A surface made mostly of loops, with acidic and basic side chains interspersed among aromatic rings, poses an awkward problem in recognition. A partner must cover the rings while accommodating charges of both signs, and every polar group it buries gives up contact with water. The site considered here is of this kind and belongs to a putative metal-binding protein from the Rhizobium/Agrobacterium group.

The target sequence is: MCYDRSSEADVTIFVCTNCRDASDGDLRPGVALIAALREATADKPLSVKPVTCLANCQKSPSAAFSHRTGWSYVFGHLSVESVEDIVTGAMMLADDERGFLPLRGRPACLRGNGMSARIPPFHHHEDMPV

The starting design, an 83-residue minibinder, is: QRYRDPRADSITAFRDKKGQLRAAIAPSFFDAEEDMNEYPTLLYVVDKKGRLRPDPEDGGGEYEPLVTEEMWARARRVARAAL

Nothing here is measured in a laboratory: the structures are computed, and each effect is judged from how a predictive model rates the interface. Every step makes one or more swaps in the binder and is compared with the current lead, which is initially the starting design.

The first step is F14H, and its predicted effect is negative. In the binder's first strand, F14 lies against the target's W71 and P121. Histidine keeps the proline contact and meets the target's H124, but leaves the tryptophan, while binder K17 exchanges its contacts around target E97 for a salt bridge elsewhere. The smaller, more polar ring is probably a poorer cover for this hydrophobic patch.

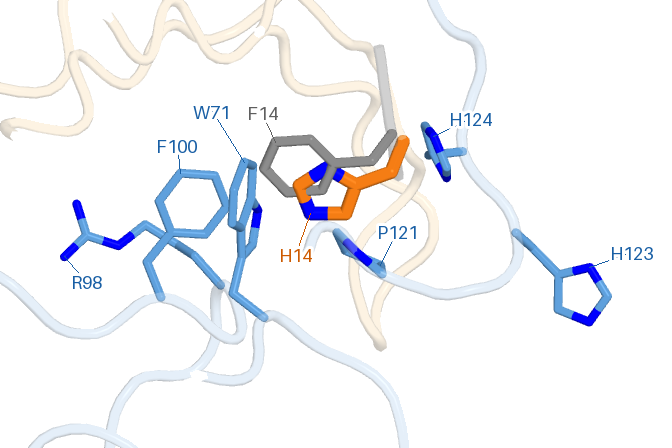
F14H near the target's W71, P121 and H124, with the old side chain in gray, the new one in orange and target residues in blue. In every panel, a dashed line is a polar contact in that particular model; the discussion ignores those that don't recur across predictions.

With A82S, in the second helix, the modelled interface deteriorates. Alanine rests on the target's H125, whereas serine only grazes it. Some distant contacts also change, including the loss of a salt bridge from binder D9 to target R118. The hydroxyl may add a cost in desolvation without finding a partner to repay it.

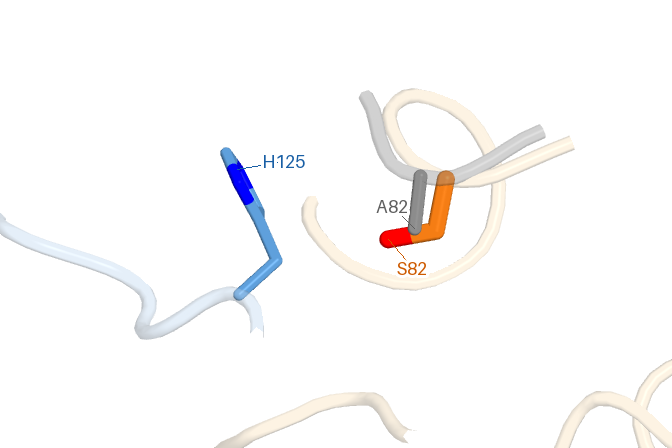
A82S beside the target's H125.

The combination of R7E, K17P, K18N and A26N is predicted to be deleterious. Position 7 makes no lasting contact with either side chain. In the loop after the first strand, proline cannot reproduce the hydrogen bonds from K17 to the backbone of target A94 and D96, and N18 lacks the lysine's salt bridge to target E97. N26 does gain a hydrogen bond to target R118. The loop is a plausible source of the setback, but the four swaps cannot be separated.

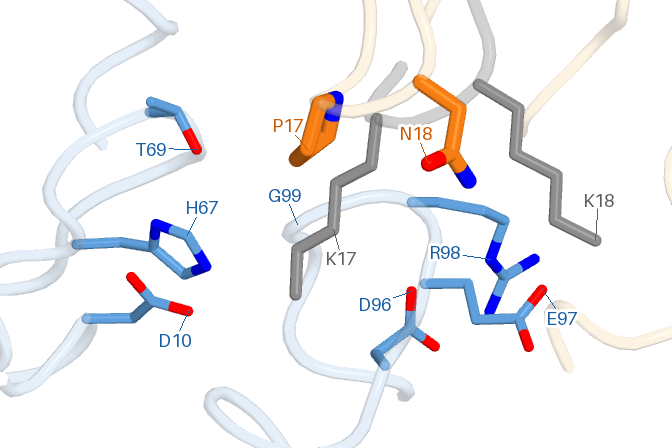
K17P and K18N, with target residues including T69, D96, E97 and R98.

P27F, in the second strand, is predicted to be beneficial, and this design becomes the current lead. Both residues hydrogen-bond to the target's R118 through their backbone, and the phenyl ring finds no new partner. Binder D58 even loses its hold on target R98, F100 and P102. The contacts therefore do not explain the gain, although phenylalanine generally fits a strand more readily than proline does.

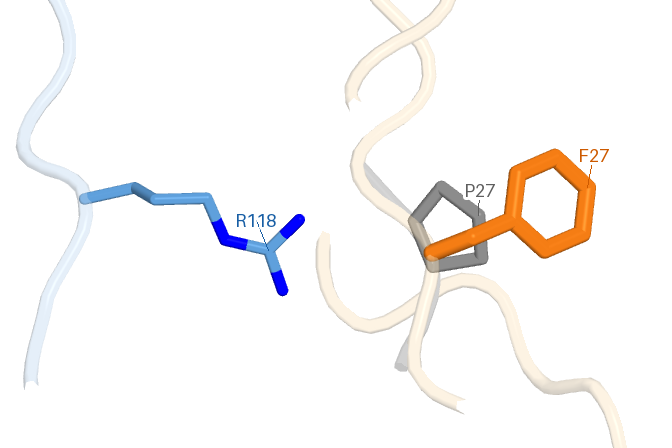
P27F and the target's R118.

Next door, A26L is predicted to be neutral and is not carried forward. Alanine scarcely reaches the target's R118, while leucine lies against both R118 and W71, and binder S10 and T12 pick up hydrogen bonds. There appears to be room for a larger side chain here, but additional contacts need not make a better interface.

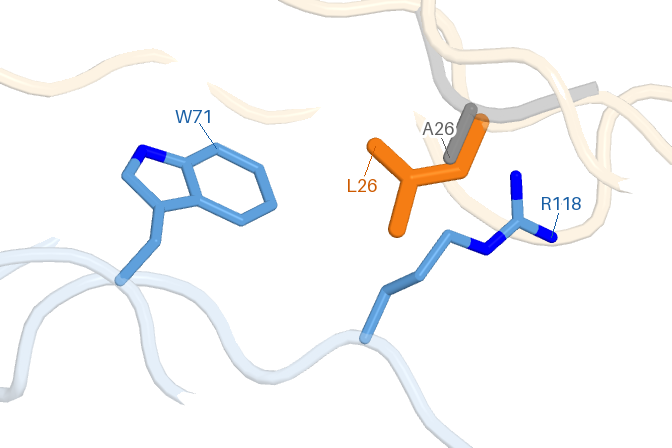
A26L with the target's W71 and R118.

When F14E, K18D, Y39E and V78L are made together, the modelled interface deteriorates sharply. The complex can no longer be placed with confidence, so only the old contacts are informative. F14 covers the target's W71 and P121, K18 pairs with its E97, Y39 lies across its G112, M115 and R118, and V78 sits against its H125 to D127. Putting carboxylates in place of two contacting rings, and another opposite a glutamate, is chemically unpromising, though no single swap can be blamed.

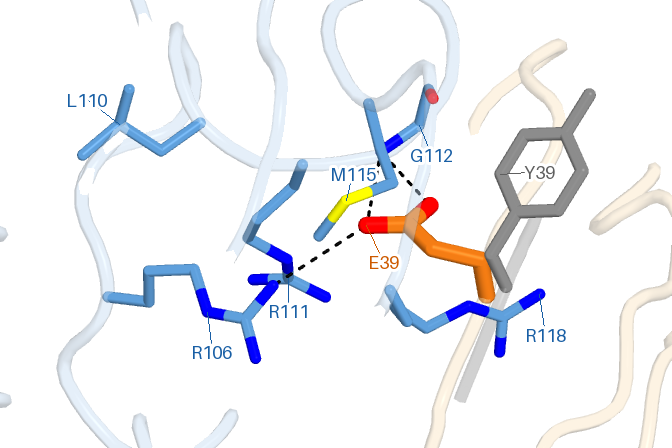
Y39E among target residues including G112, M115 and R118.

For E38Q, in the third strand, the predicted effect is negative. The glutamate forms a salt bridge with the target's R111 and a hydrogen bond to the backbone of its G112. Glutamine, of nearly identical shape, only brushes them. This comparison suggests that the charge is what secures both interactions.

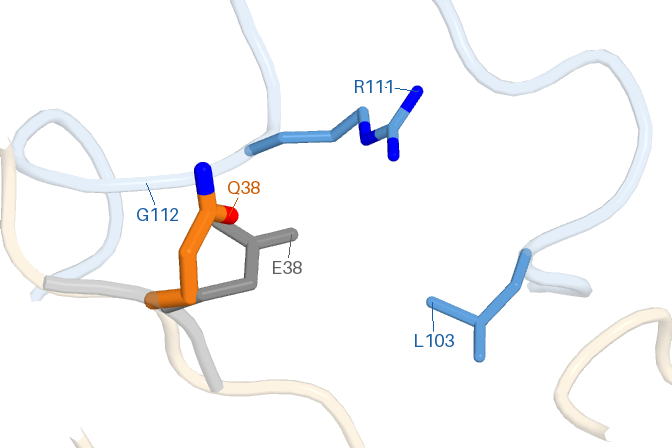
E38Q near the target's L103, R111 and G112.

K18A is predicted to be deleterious. The loop lysine forms a salt bridge with the target's E97, and alanine keeps no regular contact with the target. With no other contact changing, the ion pair is the likely cause, in keeping with the poor showing of the combinations containing K18N and K18D.

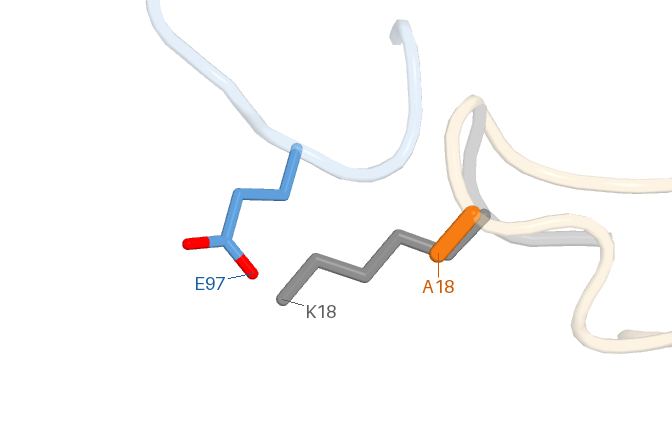
K18A opposite the target's E97.

The modelled interface deteriorates with R77V. From the second helix, arginine reaches the target's D127 and makes a salt bridge, which the short, uncharged valine cannot do. A new contact between binder T41 and target W71 does not compensate. Although binder R74 also pairs with D127, the second arginine appears to contribute in its own right.

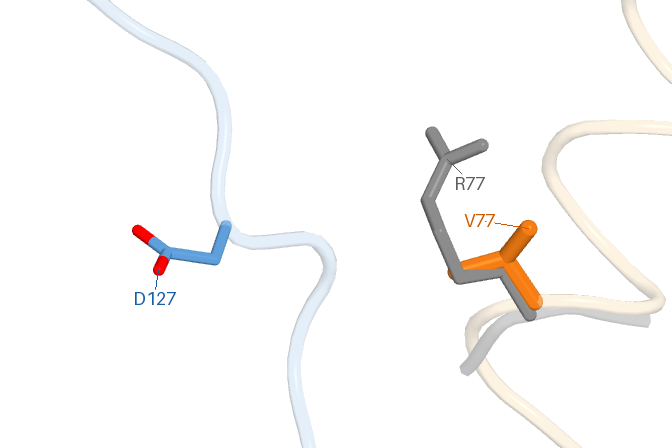
R77V and the target's D127.

D16N, in the first strand, has a negative predicted effect. Aspartate and asparagine both lie against the target's R98, but with the amide present, binder R22 is no longer in contact with that arginine. The carboxylate may help to offset the positive charge gathered here, even without a defined salt bridge.

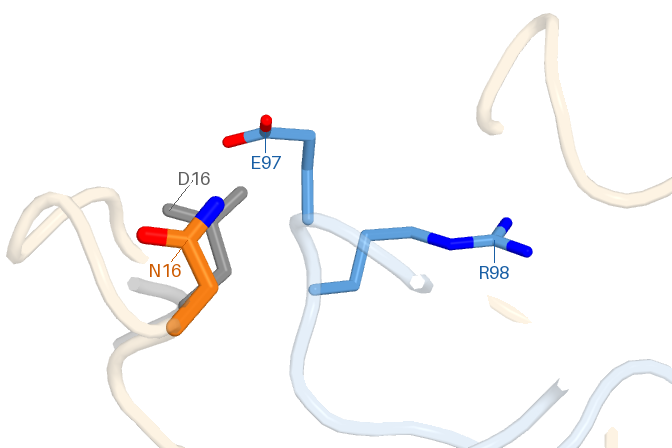
D16N beside the target's E97 and R98.

S10A, in the same strand, is predicted to be strongly deleterious. Serine makes only glancing contact with the target's E126, and alanine loses even that, while binder T12 and T41 actually gain contacts. These changes do not account for so large an effect. The hydroxyl might support the local conformation, but that is conjecture.

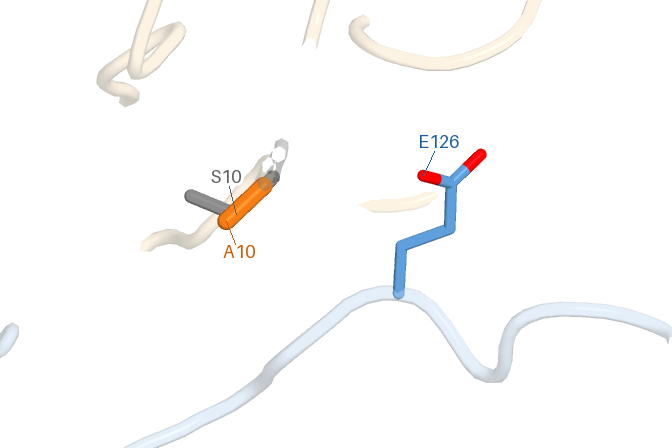
S10A near the target's E126.

With the loop swap E57K, the predicted effect is strongly negative. Glutamate sits at the edge of contact with the target's R98 and R104, whereas lysine forms a new salt bridge with its E97. Reversing a charge near two arginines probably costs more than the new pair returns. A salt bridge has to be judged together with its electrostatic surroundings.

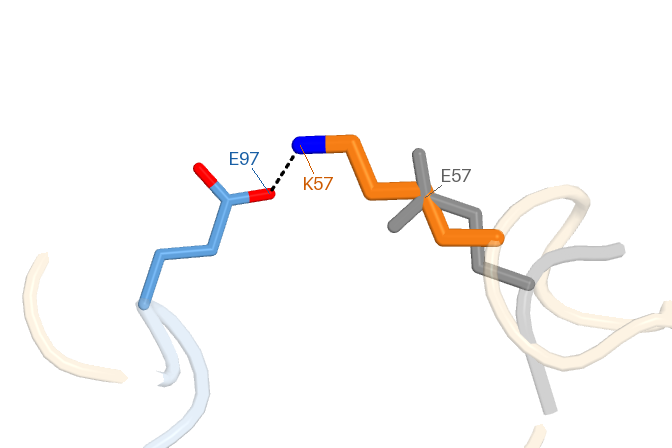
E57K with the target's E97.

The step combining A13D, K17A, N37T and L43I is predicted to be deleterious. D13 preserves the backbone pairing with the target's H125 and adds further contact with it, and position 37 stays peripheral. A17, however, gives up the lysine's hydrogen bonds to the target's A94, D96 and E97. In the fourth strand, I43 keeps the leucine's contact with target F100 but not with R98. Either loss could matter, and their shares are unknown.

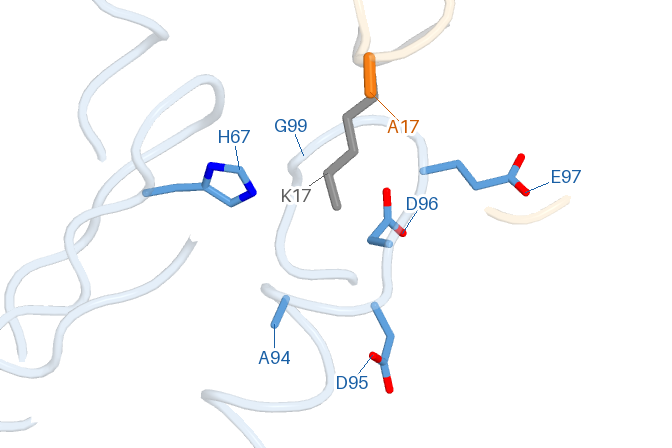
K17A beside target residues including A94, D96 and E97.

D16E makes the modelled interface deteriorate markedly. Glutamate retains the charge and still lies against the target's R98, but neighboring binder K17 loses its hydrogen bonds to target A94 and D96. The contacts give only a partial account of the damage. Taken with D16N, the result suggests that this position needs both a negative charge and the short reach of aspartate.

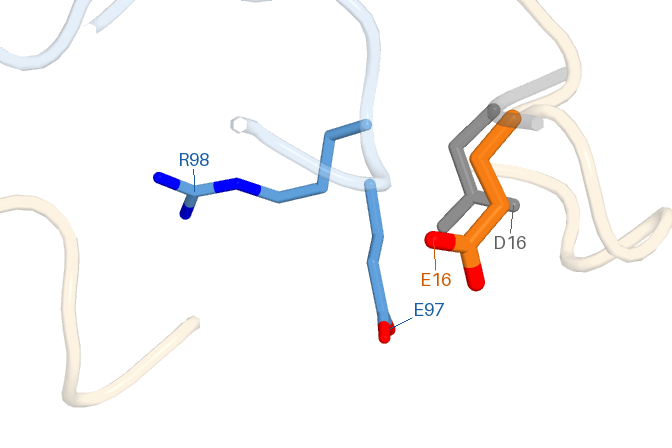
D16E next to the target's E97 and R98.

For R22Y, in the second strand, the predicted effect is positive, and the swap joins P27F in the current lead. R22 lies against the target's R98, bringing two positive charges together. Tyrosine keeps the contact without that repulsion, and an aromatic ring is generally a good neighbor for a guanidinium group. The hydrogen bonds from binder K17 to target A94 and D96 disappear here too, so their loss alone is unlikely to explain the earlier setbacks.

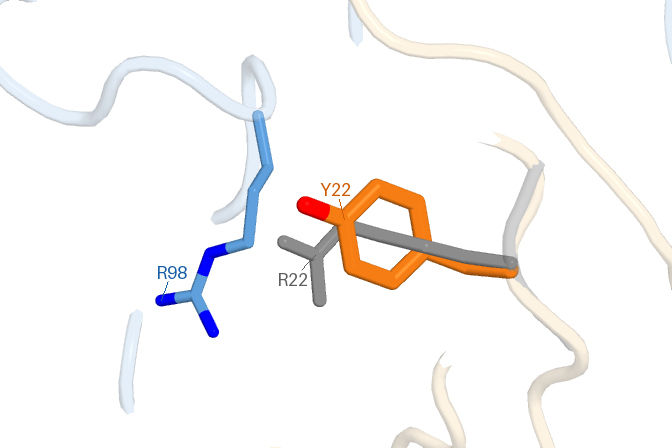
R22Y against the target's R98.

With I11V, T12V, D58A and A82Q together, the modelled interface improves, and all four pass into the current lead. V11 keeps its backbone pairing with the target's D127 and fits more closely against it. V12, with a methyl in place of threonine's hydroxyl, adds target W71 to its contacts with P120, H124 and E126. D58, which in the preceding lead once again has a salt bridge to target R98, gives way to an alanine that pairs with L103 of the target, backbone to backbone. Q82 both rests on target H125 and hydrogen-bonds to it, as the shorter serine did not. Each change is plausible, but the credit belongs to the set.

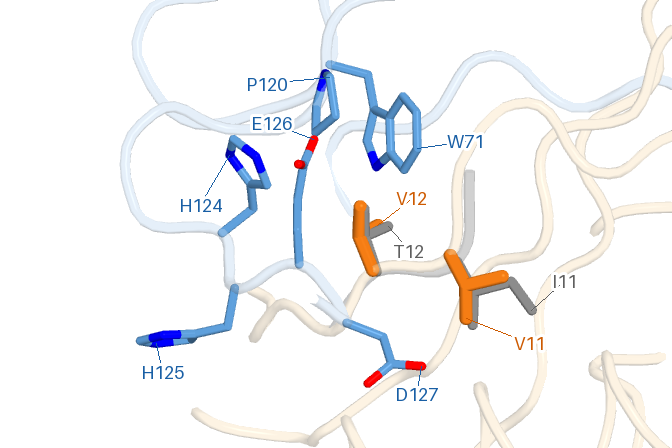
T12V and I11V alongside the target's W71, P120 and H124 to D127.

The combination of D16E, E38Y, T41E and R74W is predicted to be severely deleterious and is discarded. E41 gains salt bridges to the target's R106 and R118 but loses the threonine's contact with W71. Y38 forfeits the salt bridge to target R111, and W74 exchanges the one to D127 for packing along the target's tail. E16 still meets target R98. Since D16E was very damaging alone in an earlier lead, it may account for much of the decline, leaving the other swaps unresolved.

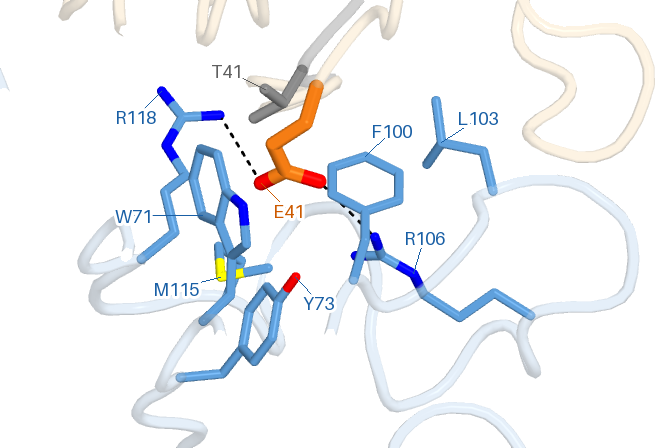
T41E amid target residues including W71, F100, R106 and R118.

The best design overall carries I11V, T12V, R22Y, P27F, D58A and A82Q. Its interface is modelled with confidence and is predicted to be far better than that of the starting design, although whether it really binds is unknown.

Its sequence is: QRYRDPRADSVVAFRDKKGQLYAAIAFSFFDAEEDMNEYPTLLYVVDKKGRLRPDPEAGGGEYEPLVTEEMWARARRVARAQL

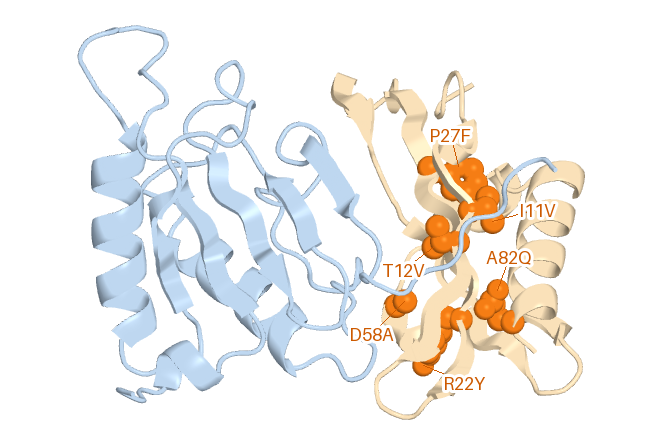
The final complex, with the target in pale blue, the binder in pale orange and the side chains that differ from the start as orange spheres.

The predictions favor a binder that covers the target's W71, F100, P120 and P121 with largely nonpolar groups, supplied here by V12, F14, A24, T41 and L43. Of these, only F14 is tested alone, and it outperforms histidine. Backbone hydrogen bonds complete the modelled framework: binder positions 11 and 13 pair with target D127 and H125, while positions 27, 39 and 40 hold target R118. Phenylalanine is preferred to proline at 27 and serine to alanine at 10, for reasons the contacts leave open.

Around this core, the predictions favor matched charges, with binder K18 facing E97, E38 facing R111 and R77 facing D127. Near the target's R98, they favor a short acid at binder position 16, glutamate over lysine at 57, and tyrosine over arginine at 22. Position 82 appears to need a side chain that stays against target H125, as alanine and glutamine do. The changes to avoid are removing the charge from those three ion pairs, lengthening D16, making the ring at 14 more polar, and placing positive charge beside R98, even when it brings a new salt bridge.